Interviewer: The target is an anti-sigma factor antagonist from Pseudomonadota.

Target sequence: MNVKLTFKREDRDNQAVLLRVKGDVTIHTSPRLREELKPLFSASMKEVHVALDDVGFMDSSGIATLVEGLQWARMTGGHFVLSGLSENVRDVFELAKLDTVFDIEDSTA

Starting minibinder: SSSSEISVLEILKEIAENLQRAAEELASDKSKNSKKTRRILRTLLIFNDGIQKAYEELAKQIEEEEKN

Predicted complex (target, then binder):
């Protein structure tokens, strides 16, 4: 089974970074997401934005990784933003009120 | 650190409780039995189980760290 997850980092003005994620986030690929996400949280970083527009599937391991990202942002005083959730994931997030846990925006594309 | 891990535990617990509540509410509404509703319910239950397991695993790790 091909378990490739790929990433593109785009640095922004005002001490912000965008991480574009492509592929499926599963128990097999979420360690790669964690590896790419963790270094983005420094004391000078004010915003980390994870764009999930090209993520076709995400399971609970992906959500747990995003919770770690949220906590890392809280520890540095930065802002953690998600965008581009698939319809299936977004439906679950809305019903479970996870938009009160995560700051969720519309797609950046 | 142990403090950061405890905060993650609290967030995971909140998420698990919200997922469980949403699943119970959706399952109890017999008037909603479409394909989409069944897909959402299944996803809610799978996510809840996975988040609960993530919570238990991290809690166990923190407990082991406190013994050492």
């Amino acid at each position: 089974m091909n378990v490739k997850l790929t990433f593109k980092r785009e640095d922004r003005d005002n001490q912000a970074v965008l991480l574009r994620v492509k592929g499926d986030v599963t128990i097999h690929t979420s360690p790669r997401l964690r590896e790419e996400l963790k270094p983005l949280f420094s004391a000078s970083m004010k915003e980390v934005h994870v764009a999930l527009d090209d993520v076709g599937f995400m399971d609970s391991s992906g959500i747990a990784t995003l919770v770690e990202g949220l906590q890392w942002a809280r520890m540095t005083g930065g802002h953690f933003v998600l965008s581009g959730l698939s319809e299936n994931v977004r439906d679950v997030f809305e019903l479970a009120k996870l938009d009160t846990v995560f700051d969720i925006e519309d797609s950046t594309a | 650190s142990s403090s950061s891990e405890i905060s993650v535990l609290e967030i995971l617990k909140e998420i698990a409780e919200n997922l469980q509540r949403a699943a119970e509410e959706l399952a109890s509404d017999k008037s909603k039995n479409s394909k989409k509703t069944r897909r959402i319910l299944r996803t809610l239950l799978i996510f809840n189980d996975g988040i609960q397991k993530a919570y238990e695993e991290l809690a166990k790790q923190i407990e082991e760290e406190e013994k050492n």

Designer: All the structures and binding effects here are computed, not measured, and may be mistaken.

Interviewer: Is predicted binding diminished in the I40Y variant?

Designer: Yes, greatly diminished. The binder's I40, on its second helix, rests against the target's D91. With tyrosine there, no reliable binding pose emerges, perhaps because the ring needs more room than this spot offers.

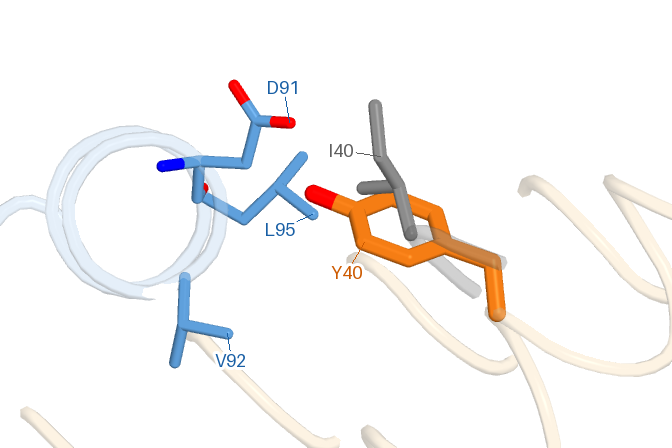
I40Y near the target's D91, V92 and L95, with the old side chain gray, the new one orange and target residues blue. The close-ups each come from a single predicted structure, whose polar contacts are dashed; only those that persist from model to model count as bonds in the text.

Interviewer: Might the L44M variant be expected to bind more poorly?

Designer: No, it should bind far better. Leucine, on the second helix, meets the target's V92, while methionine also reaches L95, so a longer, flexible chain seems to suit this hydrophobic patch. Elsewhere, the binder's I15 gains contact with the target's F102 and its T43 hydrogen-bonds to N88, though its A22 loses L95. This variant becomes the running best.

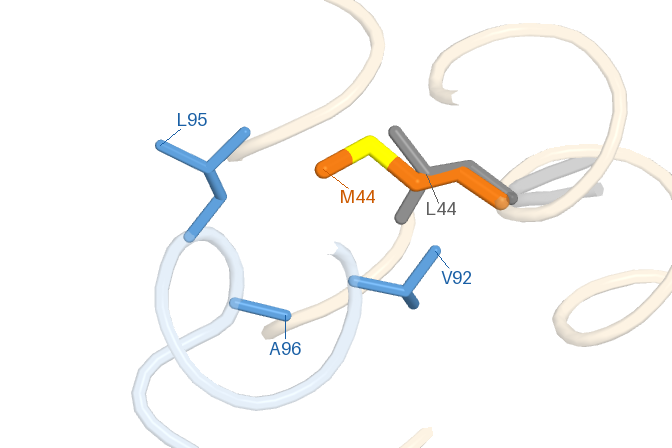
L44M with the target's V92, L95 and A96.

Interviewer: Does R21D impair predicted binding?

Designer: Yes, severely. R21, on the binder's first helix, only grazes the target's L95, A96 and K97. Aspartate makes no lasting contact, and the binder's T43 loses its hydrogen bond to N88. The changed charge or aspartate's poor fit in helices may matter, since such light contacts hardly explain the drop.

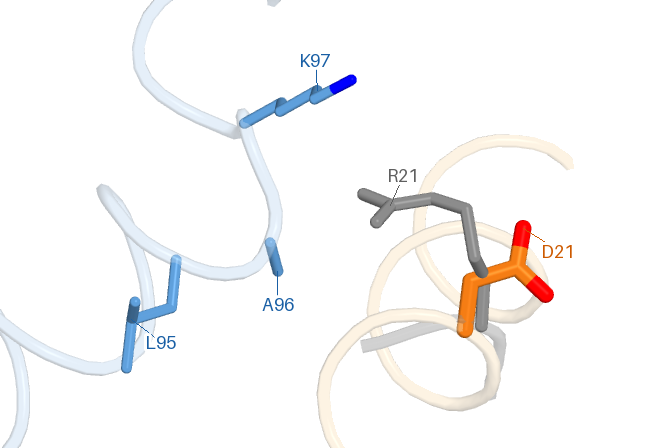
R21D with the target's L95, A96 and K97.

Interviewer: Is predicted binding better after R39K, or not?

Designer: Not better; about unchanged. Arginine, on the second helix, touches and hydrogen-bonds to the target's N88. Lysine keeps only the touch, and the binder's N18 slips away from A96. That hydrogen bond appears dispensable, but the running best keeps arginine.

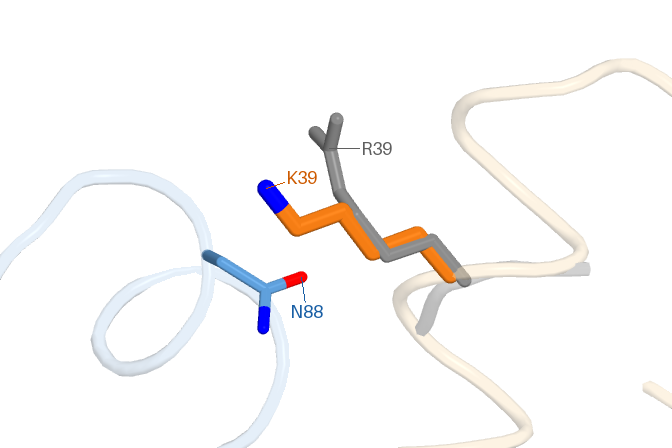
R39K beside the target's N88.

Interviewer: Does the G50R variant outperform the running best in predicted binding?

Designer: No, it underperforms badly. G50, on the second helix, just brushes the target's S60, and arginine leaves the binding pose uncertain. Glycine has no side chain, so its light contact may conceal a space too tight for a large one.

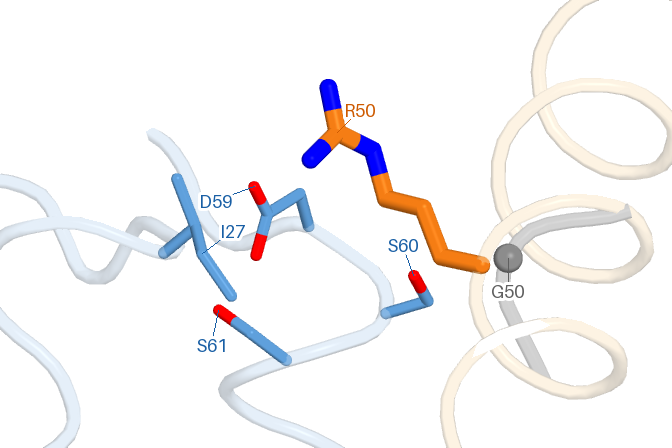
G50R laid onto the earlier design's pose, with the target's I27, D59, S60 and S61.

Interviewer: Is the T43S variant predicted to bind less or more avidly than the running best?

Designer: Much less avidly. Threonine, on the second helix, hydrogen-bonds to the target's N88 and leans on V92. With serine, the complex cannot be modelled dependably. Serine keeps the hydroxyl, which suggests the missing methyl group matters, for packing or for orienting that hydroxyl.

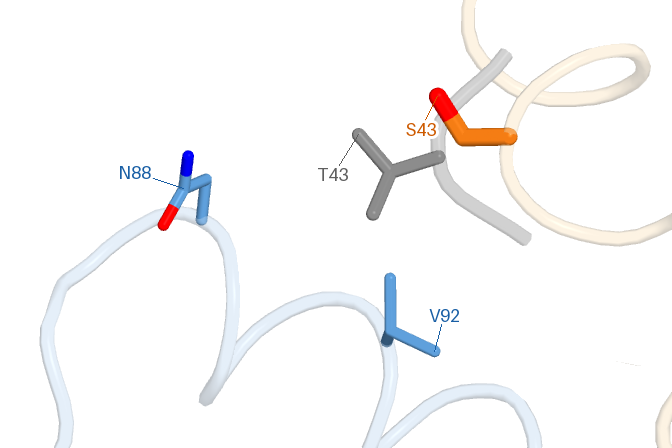
T43S with the target's N88 and V92.

Interviewer: Is binding diminished in the modelled A22M variant?

Designer: Yes, sharply. The binder's A22, on the first helix, sits against the target's A96, and methionine gives no convincing pose. Two alanines let helices approach closely, and a long side chain probably gets in the way.

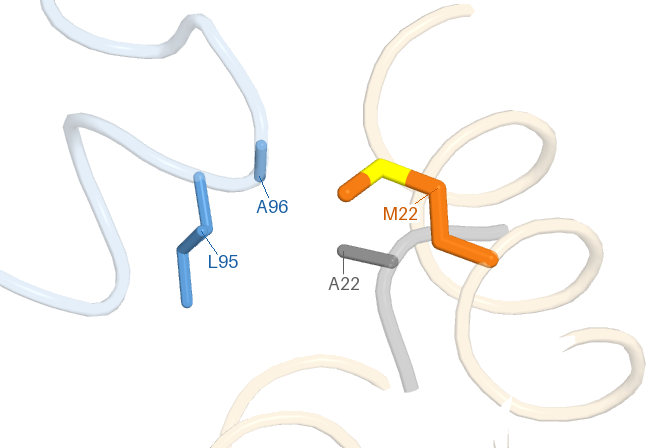
A22M with the target's L95 and A96.

Interviewer: Might the E14I variant be expected to bind more poorly?

Designer: Yes, far poorer binding is expected. E14, on the first helix, lies against the target's V101. Isoleucine might seem a natural partner for valine, yet the binder no longer finds a clear placement. Glutamate may suit the site by offering its carbon chain to V101 while its charge stays in water.

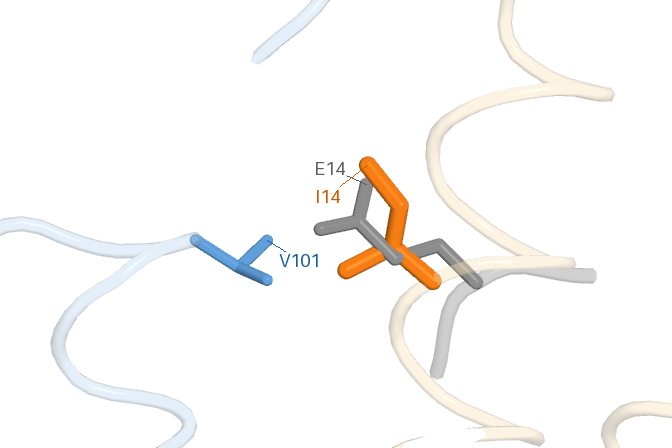
E14I beside the target's V101.

Interviewer: Does S7T impair binding in the predictions?

Designer: Yes, binding is impaired. Serine and threonine both meet the target's Q71 from early in the binder's first helix, so the contacts don't explain the loss. Threonine branches next to the backbone, which may be awkward here.

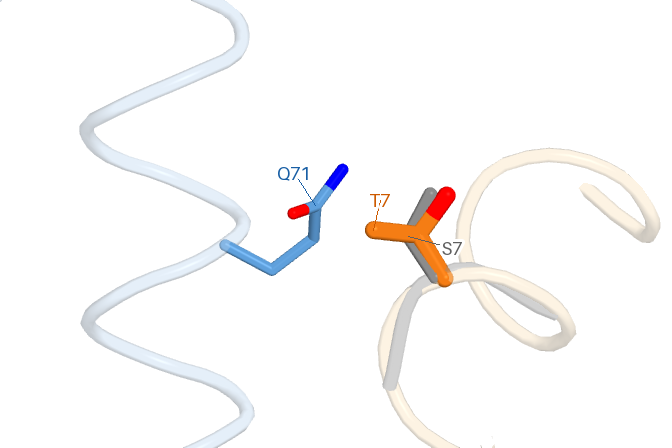
S7T beside the target's Q71.

Interviewer: Is predicted binding better after S7V, or not?

Designer: It's much worse. Valine still touches the target's Q71, while the binder's distant R39 loses contact with N88. Valine has threonine's branching and also lacks a hydroxyl, so both results are consistent with a preference for a small, unbranched, polar residue.

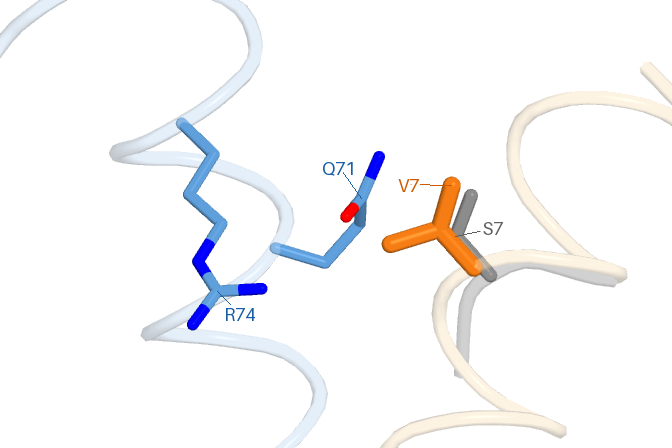
S7V with the target's Q71 and R74.

Interviewer: Is the S3P variant expected to outperform the running best at binding?

Designer: No, they perform about alike. Neither residue keeps up any contact with the target. Proline is often tolerated in a helix's first turn, which may be why it does no apparent harm. Serine stays.

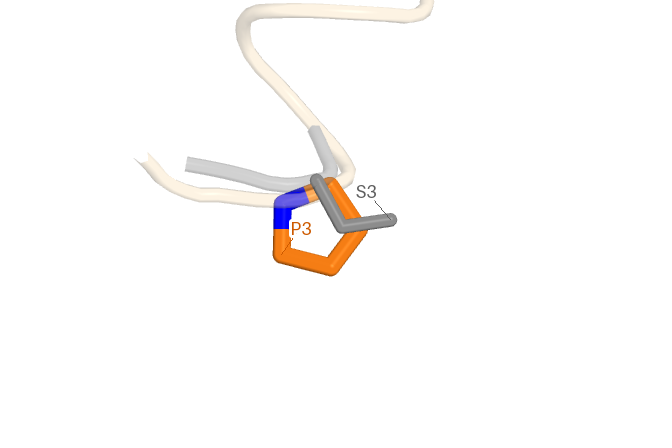
S3P, with no target residue close enough to draw.

Interviewer: Should the I46A variant bind less or more avidly than the running best?

Designer: More avidly, by the prediction. Position 46, on the second helix, has no persistent target contact before or after, so the interface doesn't account for the gain. Alanine favors helices and may steady this one. The running best now carries L44M and I46A.

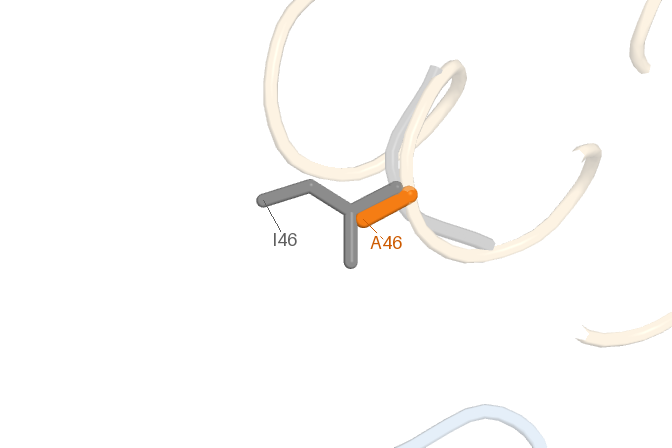
I46A, with no target residue near enough to show.

Interviewer: Is predicted binding diminished in the L19V variant?

Designer: Yes, heavily. L19 reaches from the first helix to the target's A96 and L98, and with valine no trustworthy pose is found. Valine is also hydrophobic, but probably too short to fill the same space.

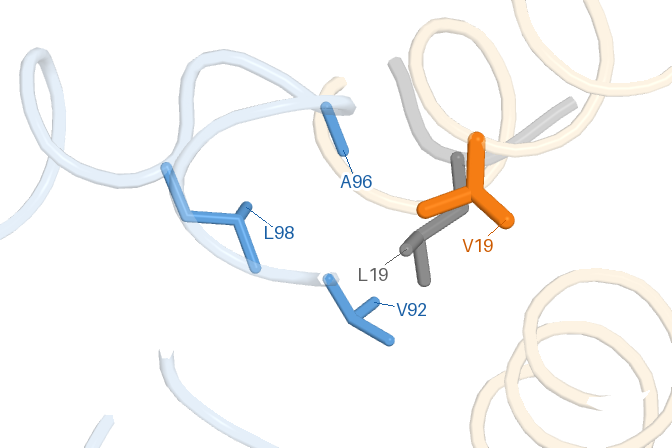
L19V with the target's V92, A96 and L98.

Interviewer: Might E14I be expected to weaken binding now that I46A is in place?

Designer: Yes, far weaker binding is expected again. Glutamate rests against the target's V101, whereas isoleucine hardly reaches it. The binder's N18 gains a hydrogen bond to the backbone of A96, apparently too little to compensate. In neither background does extra hydrophobicity help here.

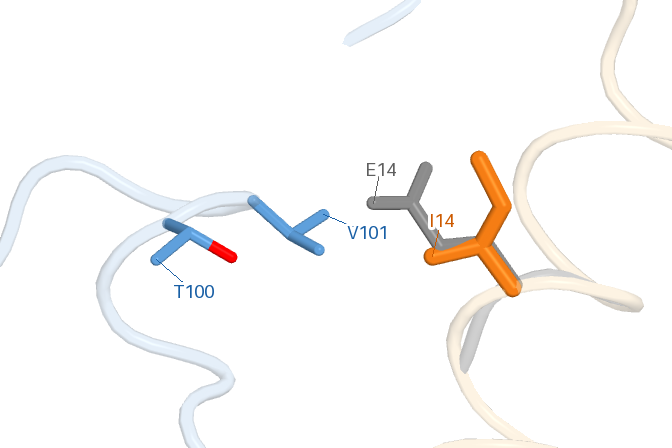
E14I in the I46A background, with the target's T100 and V101.

Interviewer: Does I40S impair modelled binding?

Designer: Yes, drastically. Isoleucine lies against the target's D91, and serine leaves the binder without a credible pose. With both bulky tyrosine and small serine faring poorly, the position seems to need a medium-sized hydrophobic side chain, despite its charged neighbor.

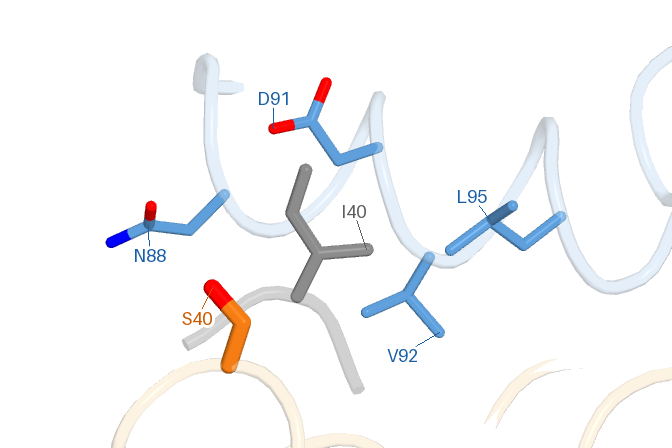
I40S with the target's N88, D91, V92 and L95.

Interviewer: Is predicted binding better after N18R, or not?

Designer: Not better; roughly the same. Asparagine, on the first helix, only skims the target's A96, K97 and L98. Arginine lies along A96, L98 and V101 and hydrogen-bonds to T100 and the backbone of K97. However, the binder's E14 loses V101 and its L19 loses A96, so the gains and losses may cancel. Asparagine stays.

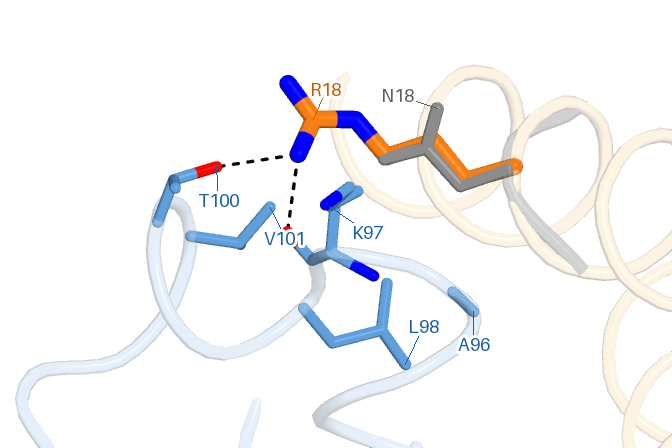
N18R with the target's A96, K97, L98, T100 and V101.

Interviewer: Does the S4E variant outperform the running best in predicted binding?

Designer: No, they come out about level. Serine, near the start of the first helix, touches the target's M75. Glutamate keeps that contact and adds a hydrogen bond to W72, but a bond at the interface's edge may be worth little in competition with water. The mutation is not carried forward.

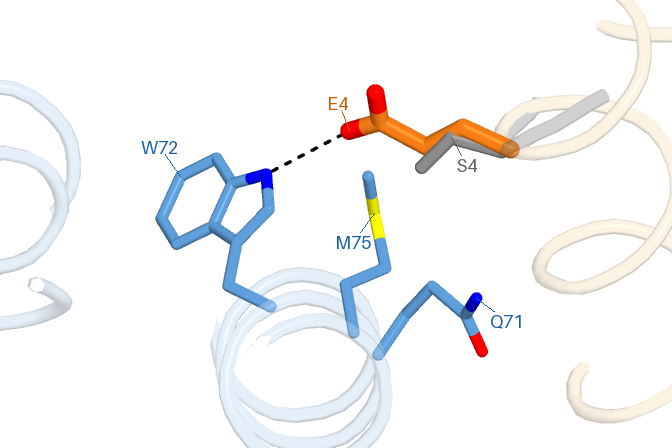
S4E with the target's Q71, W72 and M75.

Interviewer: Which design is best overall?

Designer: The one with L44M and I46A. It is predicted to bind far better than the starting design, and its modelled interface is confident.

Final sequence: SSSSEISVLEILKEIAENLQRAAEELASDKSKNSKKTRRILRTMLAFNDGIQKAYEELAKQIEEEEKN

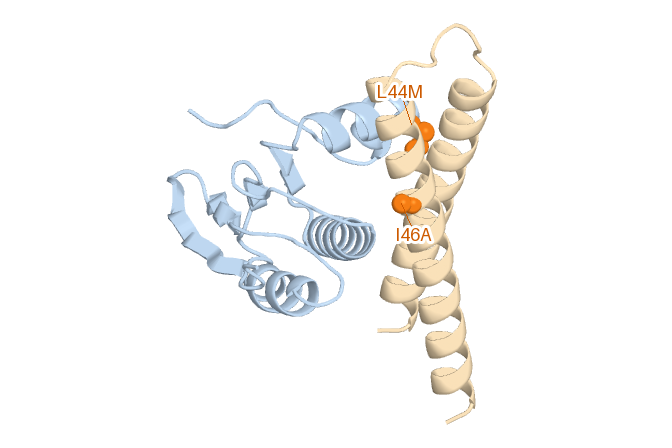
The final complex, with the target pale blue, the binder pale orange and the side chains that differ from the start as orange spheres.

Interviewer: What does this target want from a binder?

Designer: The predictions favor two helices presenting closely fitted hydrophobic side chains. On the binder's first helix, I11 and L12 meet the target around V67, I15 covers L98, V101 and F102, and L19 reaches A96 and L98. On the second, I40 lies against the target's D91, M44 spans V92 and L95, and F47 and I51 gather around I63. Among these, the mutations support leucine at 19, isoleucine at 40 and methionine at 44; the others are known only from their modelled contacts.

Polar residues border that core. The binder's K36 forms salt bridges with the target's E87 and D91, and threonine is favored at 43, where it serves both N88 and V92. The predictions also favor serine at 7, glutamate at 14, arginine at 21 and, away from the interface, alanine at 46.

They argue against large side chains at binder positions 22 and 50, smaller ones at 19 and 43, tyrosine or serine at 40, branching at 7, isoleucine at 14 and aspartate at 21. Extra hydrogen bonds from 4 or 18 bring no clear predicted gain, so a close fit appears to count for more than added contacts at the rim.